Nanobody design against a DUF721 domain-containing protein

The target was a DUF721 domain-containing protein from Marinilabiliaceae.

Target sequence: MERKDAQHIKSIIKEYLSQNRDLDHKMLENRVVRSWEKVIGKTVARATTNIYVYQGTLYLSINSSVMRNELLMLKDKIMQALNEEVGHQIVTAIVIR

Starting nanobody, numbered sequentially along the chain: QVQLQESGGGLVQAGGSLRLSCAKSGRTSIIDSMGWFRQAPGKEREFVAAINLSGGSTNYADSVKGRFTILRDKGMNTAYLQMNSLEPEDTAVYYCAALSLGKGGNRVATFWGQGTQVTVSS

This is the structural model for those sequences.
């Protein structure tokens, strides 16, 4: 009984730690999104109609073709700046719609 | 102030090749990337290719992948666009662009060349 209780507690602790790793990752993804205006500036941020991270890819919807073209040329620099802002390598690709 | 000088445009037959050059001068230390856009008559300016000057990574429009190659020299003052297997649809004015991502505020800054005509005859 006590040995079965220890294994059950170990299993609960393992599941708890796994859930916290998932939450930590989601928190970092949210910090990337919240850092967008700081990195790119207010003008581009106002033209950004949708922004989210999925599986390491930052998805951006921009309602200006001029701004989309500019961002296409700066994808690597934007990615570097966002990752530096959050202190982790979260963004590995950018898709601009 | 950043100035861009394009060269290498001209007339070429379909299936042929051209190499465009773009040299930057002036206050160039602020430039993060260089690249090429093109504009055909009656159409919007569209992205072609870009290169990150610090890391050398490249990005291409789907319509030119496998046919066009963007390169830079070691001094990072000149970008080249090697255009192979040219088709009449590639006919356009090609513009060099240089971009800077500044810090804070409204800091995307874009510098354009005057453009060079590329004409691909069938």
């Amino acid at each position: 009984m006590e040995r079965k209780d220890a294994q059950h507690i170990k299993s609960i602790i393992k599941e708890y730690l796994s859930q916290n790793r998932d939450l930590d990752h989601k928190m970092l993804e949210n910090r990337v999104v919240r850092s967008w205006e700081k990195v790119i500036g207010k003008t581009v941020a106002r033209a950004t109609t949708n922004i989210y991270v999925y599986q390491g890819t930052l998805y951006l919807s921009i309602n200006s073709s001029v701004m989309r073209n500019e961002l296409l040329m700066l994808k690597d620099k934007i990615m570097q700046a966002l990752n530096e802002e959050v202190g982790h390598q979260i963004v590995t690709a950018i898709v601009i719609r | 102030q950043v100035q861009l000088q394009e060269s290498g445009g001209g007339l070429v037959q379909a299936g042929g090749s051209l190499r465009l050059s773009c040299a930057k001068s002036g206050r160039t230390s602020i430039i993060d990337s260089m690249g090429w856009f093109r504009q055909a008559p009656g159409k919007e300016r569209e992205f072609v290719a870009a290169i990150n000057l610090s890391g050398g990574s490249t990005n291409y429009a789907d319509s030119v992948k496998g046919r066009f190659t963007i390169l830079r020299d070691k001094g990072m003052n000149t970008a080249y666009l090697q255009m192979n297997s040219l088709e009449p649809e590639d006919t356009a004015v090609y513009y060099c662009a240089a971009l800077s991502l500044g810090k804070g505020g409204n800091r995307v800054a874009t510098f354009w060349g005057q453009g060079t005509q590329v004409t691909v005859s069938s």

All structures and binding effects described here were inferred by computation rather than observed.

The first round swapped binder Asp32 to Val in CDR1 and Leu99 to Phe in CDR3. Asp32 had formed a salt bridge with target Lys77, while Leu99 had rested against target Glu70, Met73 and Leu74. The variant was expected to be a weaker binder than its parent, the best design so far and here the starting one. It could not be placed reliably on the target. Removing a charge pair or adding a bulky ring might each have been responsible.

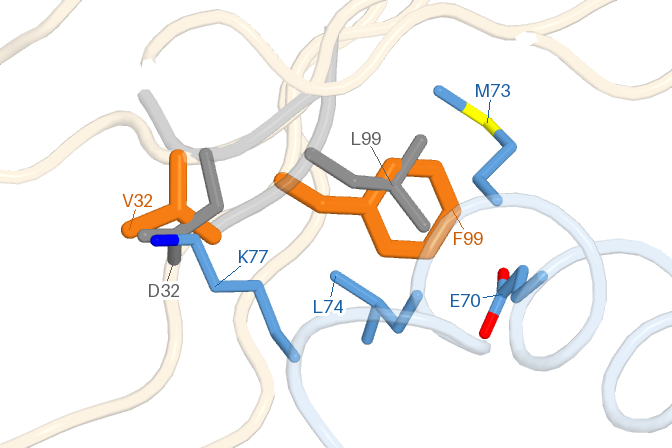
Asp32 to Val and Leu99 to Phe near target Glu70, Met73, Leu74 and Lys77, with old side chains gray, new ones orange and target residues blue. Dashes in these pictures mark polar contacts in a single prediction; the text goes by what most predictions agree on, which may be fewer bonds.

Round 2 changed Val108 to Pro and Thr110 to Leu in CDR3. The valine had touched target Glu70 and Leu74, and the threonine had hydrogen-bonded to Glu70. This pair was predicted to impair binding, and the parent stayed. No dependable pose emerged. Leucine lacks a hydroxyl to offer the glutamate, and proline restricts the backbone, so either could have hurt.

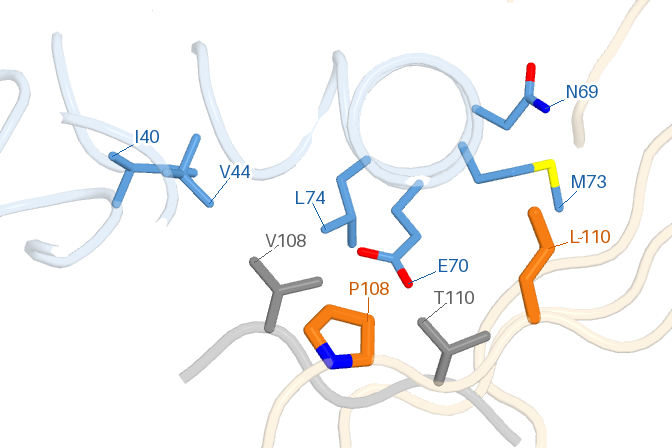
Val108 to Pro and Thr110 to Leu beside target Ile40, Glu70 and Leu74.

In CDR1, round 3 swapped Ser33 to Val and Met34 to Ile. Ser33 had hydrogen-bonded to the backbone of target Met73, a residue that Met34 only grazed. The result was a poorer predicted binder. Its placement was uncertain, but losing the serine hydroxyl or crowding in two branched side chains offered possible explanations.

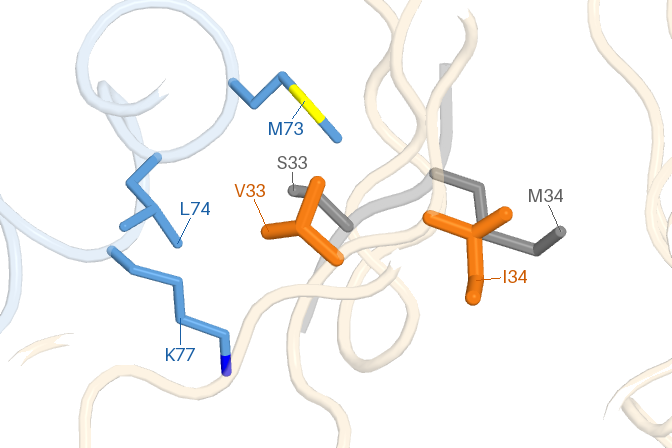
Ser33 to Val and Met34 to Ile near target Met73, Leu74 and Lys77.

Round 4 combined Gly35 to Ala in CDR1 with Arg107 to Gln in CDR3. The old residues had lightly brushed target Met73 and Ile40, respectively. A predicted loss followed. The model found no convincing arrangement for the complex, and such faint original contacts did little to explain why.

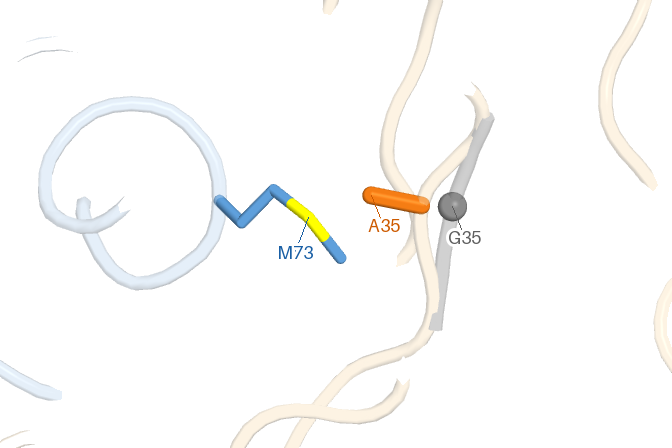
Gly35 to Ala, overlaid on the parent's pose beside target Met73.

Round 5 swapped Gly55 to Ser in CDR2 and Ala109 to Thr in CDR3, where neither residue had made consistent contact with the target. The variant was expected to be a stronger binder and became the parent. Ser55 hydrogen-bonded to target Asp76, while Thr109 stayed out of the interface. A hydroxyl is a natural partner for a carboxylate, making the new bond a plausible reason, although neither swap was tested alone.

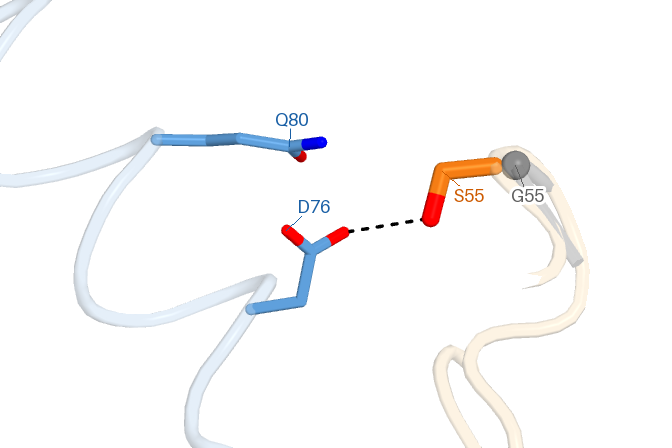
Gly55 to Ser near target Asp76 and Gln80.

Next came Ser57 to Arg in CDR2 and Val108 to Leu. In the parent, Ser57 lay against target Asp76, and Val108 against target Ile40, Glu70 and Leu74. Predicted binding was about the same, so round 6 left the parent in place. Arg57 added a salt bridge to Asp76, but Leu108 retained only the Leu74 contact. The two effects may have cancelled.

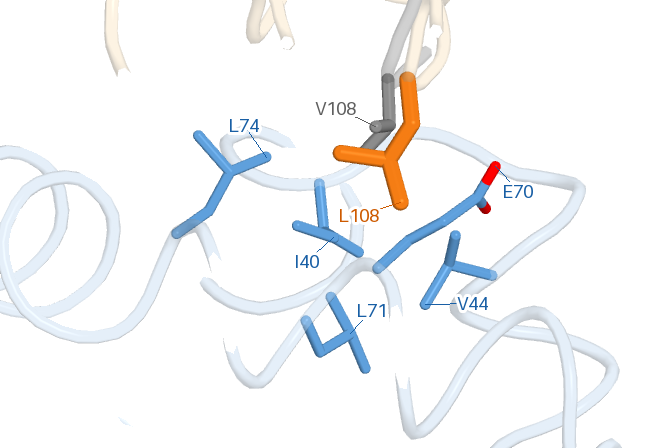
Val108 to Leu among target Ile40, Val44, Glu70, Leu71 and Leu74.

Round 7 made a single swap in CDR3, Ser100 to Gly, at a position with no lasting target contact. It was predicted to improve binding and was carried forward. Gly100 just reached target Leu74, while binder Ala97 lost contact with target Met73. These contacts did not explain the result, though glycine's backbone freedom may have let the loop settle more comfortably.

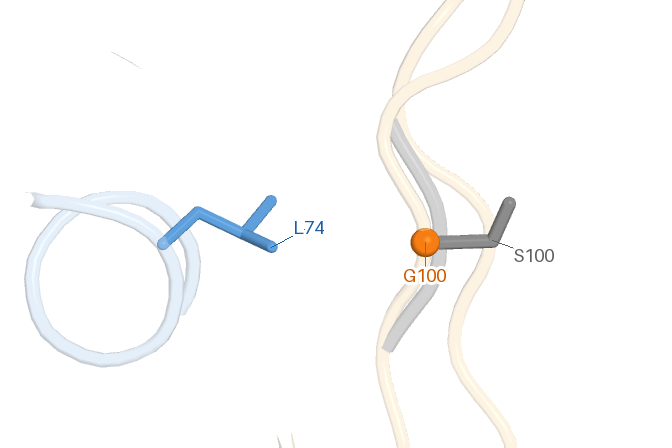
Ser100 to Gly near target Leu74.

Round 8 paired Asp32 to Trp with Gly35 to Ala. The aspartate had held the salt bridge to target Lys77, and the glycine had skimmed target Met73. This was a much poorer predicted binder, and no trustworthy pose was found. Tryptophan removed the negative charge and alanine added bulk near the methionine, but their effects could not be separated.

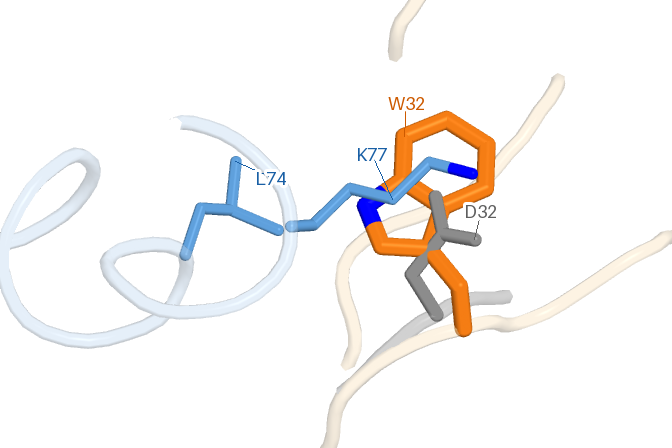
Asp32 to Trp, overlaid on the parent's pose near target Leu74 and Lys77.

In round 9, the only swap was Gly35 to Ser, again at the edge of target Met73. It produced a large predicted loss, with the binder's position left unresolved. Here the cost belonged to position 35 alone. Even a small side chain may have intruded on space needed by the methionine or by neighboring binder residues.

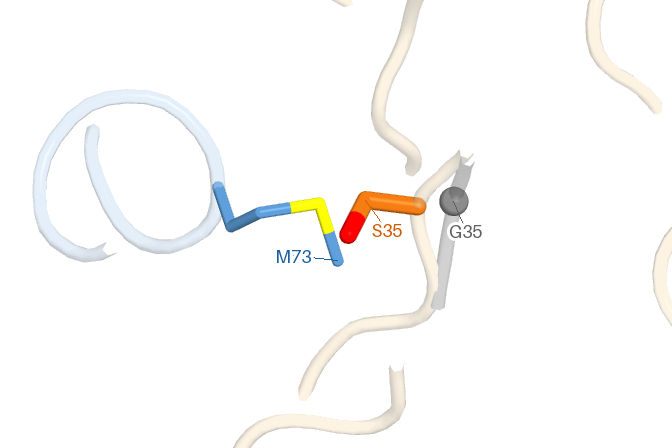
Gly35 to Ser, overlaid on the parent's pose beside target Met73.

Round 10 swapped Asn52 to Lys and Asn59 to Tyr in CDR2. Asn52 had touched and hydrogen-bonded to target Asp76, and Asn59 had bonded to the backbone of target Leu72. The variant was expected to be a far weaker binder. The model could not settle on a complex. Both replacements were longer and may have spoiled short polar contacts, and the lysine could also have been repelled by target Lys77.

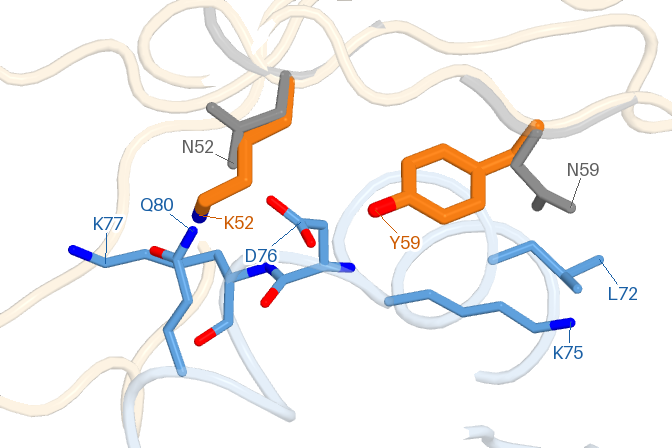
Asn52 to Lys and Asn59 to Tyr, overlaid on the parent's pose near target Leu72, Lys75, Asp76 and Lys77.

Round 11 changed Asn52 to Phe and Leu99 to Ala, replacing a hydrogen-bond partner of target Asp76 and a side chain lying across target Glu70, Met73 and Leu74. The pair gave a predicted gain and became the parent. Phe52 lay against Asp76 and target Lys77, and Ala99 still touched Met73 and Leu74. Binder Ser33 and Ala97 gained contact with Met73, which binder Phe47 lost, and Ser57 took over from Ser55 in bonding to Asp76. The backbone bond from binder Arg45 to target Asn69 disappeared. Shrinking residue 99 may have let the target helix seat differently, but the ring could also have contributed.

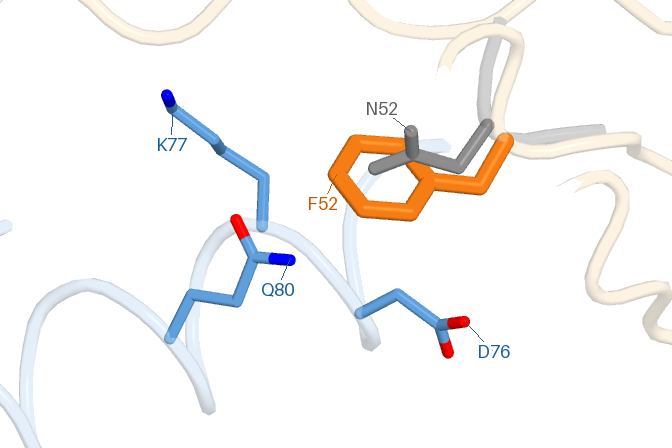
Asn52 to Phe near target Asp76, Lys77 and Gln80.

Round 12 tried Gly35 to Ala with Ala99 to Val. Gly35 had been in slight contact with target Met73, and Ala99 had touched both Met73 and target Leu74. These swaps were predicted to impair binding severely. Both new side chains met Met73, but binder Ala50 lost it, and binder Phe47 and Asn59 lost their hold on target Leu72. The added bulk probably pushed the helix away from that side of the binder.

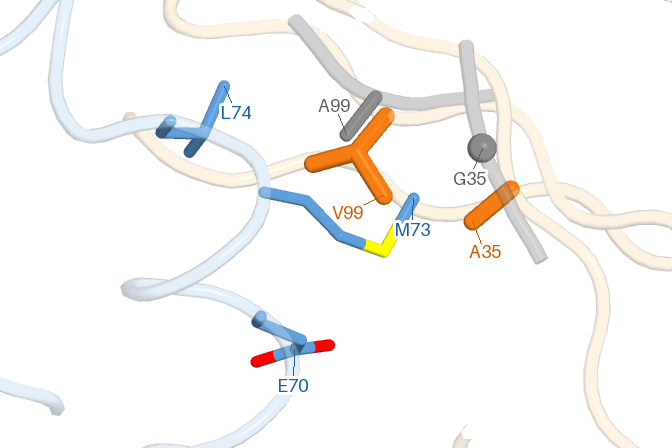
Gly35 to Ala and Ala99 to Val beside target Glu70, Met73 and Leu74.

Round 13 swapped Asp32 to Glu and, in CDR3, Leu101 to Gln. Asp32 had paired with target Lys77, while Leu101 had covered Lys77 and target Ile78. The outcome was a large predicted loss. Glu32 kept the salt bridge and Gln101 hydrogen-bonded to Lys77, but the Ile78 contact vanished. Binder Val108 also left target Ile40, and Thr110 left target Glu70. A polar amide may have been a poor substitute for leucine's nonpolar surface, though the longer acid could also have shifted the fit.

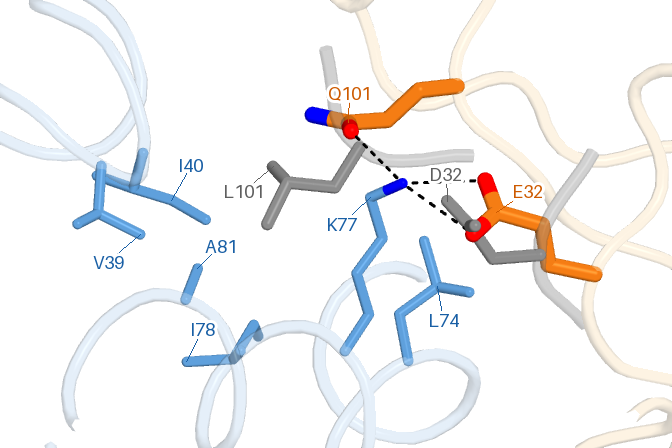
Asp32 to Glu and Leu101 to Gln near target Leu74, Lys77 and Ile78.

Gly35 to Met came with Asn106 to Tyr in round 14. The glycine had grazed target Met73, and the CDR3 asparagine had brushed target Ile40 and Gly41. The variant was a much poorer predicted binder and lacked a credible pose. Crowding at position 35 would fit the earlier serine result, leaving the tyrosine's effect unknown.

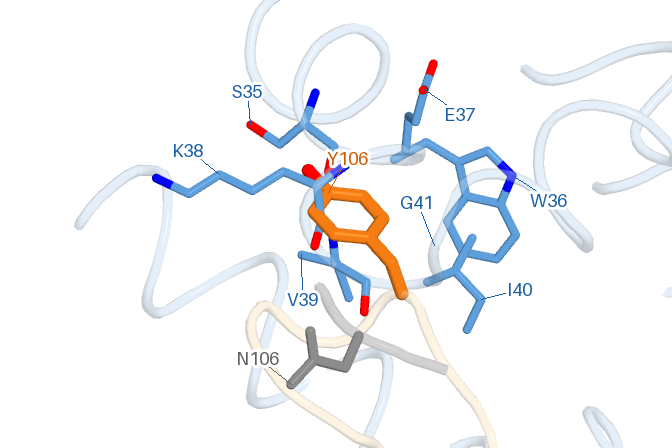
Asn106 to Tyr, overlaid on the parent's pose near target Lys38, Val39, Ile40 and Gly41.

Round 15 swapped Gly104 to Pro and Val108 to Ile in CDR3. Gly104 had been at the fringe of target Lys38, while Val108 sat against target Ile40, Glu70 and Leu74. Predicted binding was essentially unchanged, and the parent was kept. Pro104 made no regular contact, and binder Thr110 sat less closely against Glu70. Ile108 preserved all of valine's partners, probably because it branches at the same carbon.

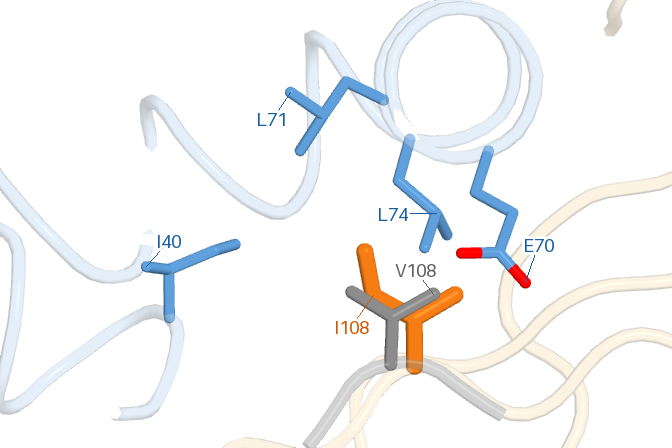
Val108 to Ile among target Ile40, Glu70, Leu71 and Leu74.

Round 16 joined Gly35 to Val with Gly105 to Pro. Gly35 had bordered target Met73, and Gly105 in CDR3 had formed a backbone-to-backbone hydrogen bond with Gly41 in a target loop. The variant was expected to be a weaker binder. Pro105 bonded to the backbone of target Lys42 instead. Val35 pressed on Met73, while binder Ser33 and Ala50 lost that residue and Asn59 lost its bond to target Leu72. The resemblance to round 12 suggested crowding again, although proline's part was unresolved.

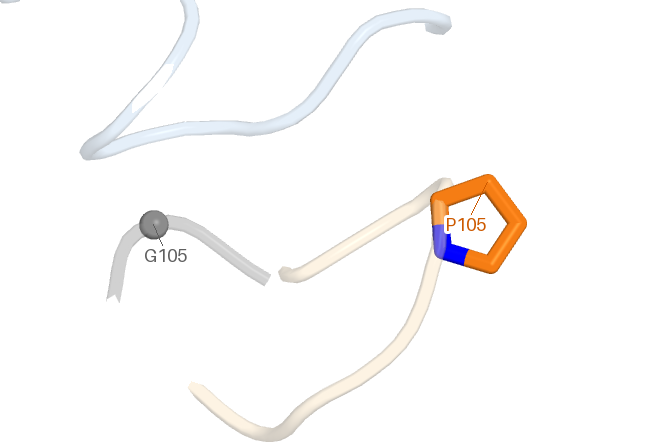
Gly105 to Pro, with the parent overlaid on the variant's pose and no target residue near enough to draw.

Round 17 swapped Phe52 to Asn and Ala99 to Gly. The ring had rested on target Asp76 and Lys77, and the alanine on target Met73 and Leu74. This was a better predicted binder and became the parent. Asn52 and Ser55 hydrogen-bonded to Asp76 again, and binder Arg45 regained target Asn69, while Ser33 and Ser57 gave up their hydrogen bonds. Gly99 only skimmed the helix. The design differed from the round 7 parent solely by Leu99 to Gly, which tied the net predicted gain to that swap, probably through extra room for the helix.

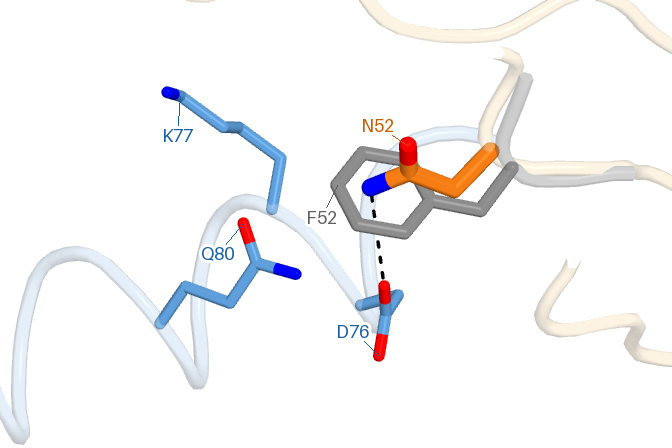
Phe52 to Asn near target Asp76, Lys77 and Gln80.

Round 18 changed Asp32 to Asn and Asn52 to Trp, at the salt bridge to target Lys77 and a hydrogen bond to target Asp76. Together they were predicted to impair binding. Asn32 still touched Lys77 but had no charge to pair with it. Trp52 lay against Asp76 and target Gln80, and the Asp76 bonds from positions 52 and 55 disappeared, although binder Ser33 and Ser57 regained their bonds. Since a ring at 52 had been tolerated earlier, the missing charge was a reasonable but unproven suspect.

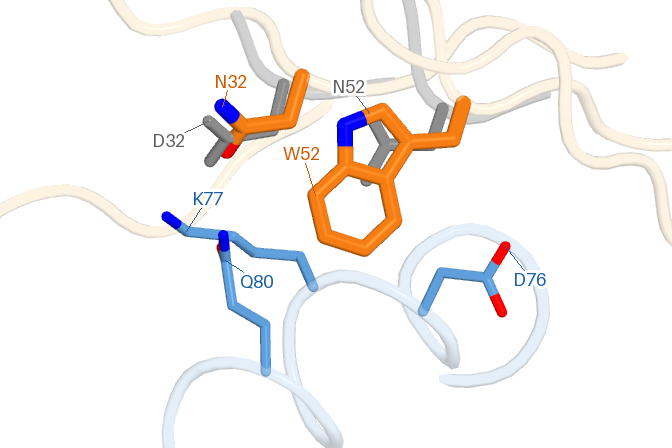
Asp32 to Asn and Asn52 to Trp near target Asp76, Lys77 and Gln80.

Round 19 swapped Asn59 to Tyr and, in CDR3, Ala97 to Trp. Asn59 had bonded to the backbone of target Leu72, and Ala97 had touched target Met73. A large predicted loss resulted. Both rings reached Met73, and Trp97 hydrogen-bonded to target Glu70. However, the Leu72 bond was gone, binder Ser33 and Phe37 lost Met73, and Arg45 lost target Asn69. Binder Phe37 and Phe47 found new partners, suggesting that the rings had displaced the helix.

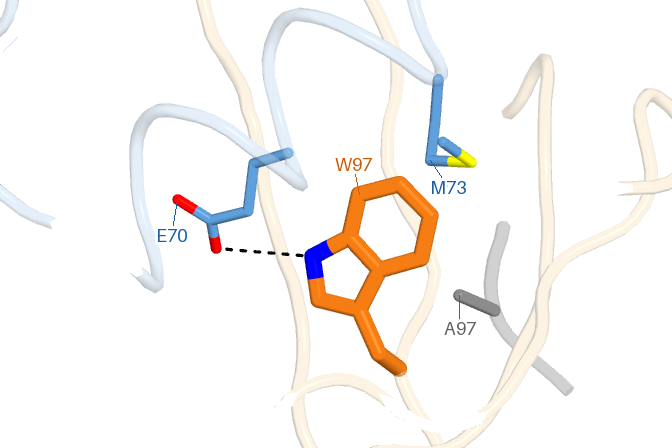
Ala97 to Trp beside target Glu70 and Met73.

The best design overall came from round 17. It carried Gly55 to Ser, Leu99 to Gly, Ser100 to Gly and Ala109 to Thr, had a confidently modelled interface, and was expected to be a far stronger binder than the starting nanobody.

Final sequence: QVQLQESGGGLVQAGGSLRLSCAKSGRTSIIDSMGWFRQAPGKEREFVAAINLSSGSTNYADSVKGRFTILRDKGMNTAYLQMNSLEPEDTAVYYCAAGGLGKGGNRVTTFWGQGTQVTVSS

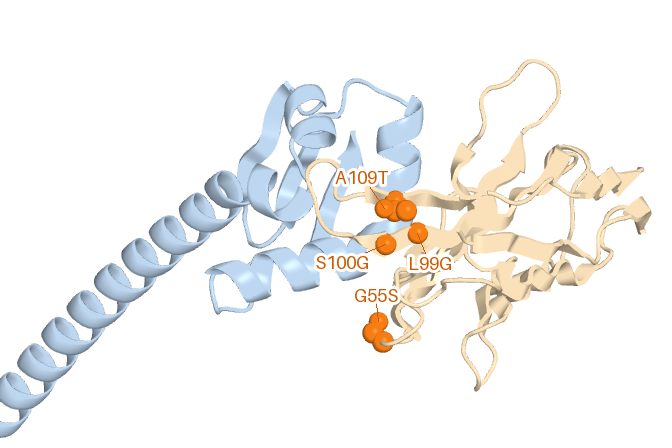
The final complex, with the target pale blue, the binder pale orange and side chains that differ from the start shown as orange spheres.

The predictions favored a binder that left room for the target helix around Met73. Binder Ser33, Ala50 and Ala97 met that methionine with small side chains, while framework Phe37 and Phe47 supported the helix at target Asn69, Leu72 and Met73. Glycine was preferred at binder positions 35, 99 and 100.

Around this center, the favored design matched each target group with suitable chemistry: Asp32 for target Lys77, short polar Asn52 and Ser55 for target Asp76, Asn59 for the target Leu72 backbone, and the Thr110 hydroxyl for target Glu70. Nonpolar Leu101 covered target Ile78, and valine or isoleucine at 108 covered target Ile40 and Leu74. At the edges, binder Glu44 and Arg45 bonded to target Ser65 and Asn69, and Gly105 and Arg107 to the backbone of target Lys42 and Lys38.

The predictions argued most clearly against any side chain at binder position 35. With less certainty, because those swaps came in pairs, they also disfavored replacing Asp32, putting large residues at 59, 97 or 99, and making 101 polar.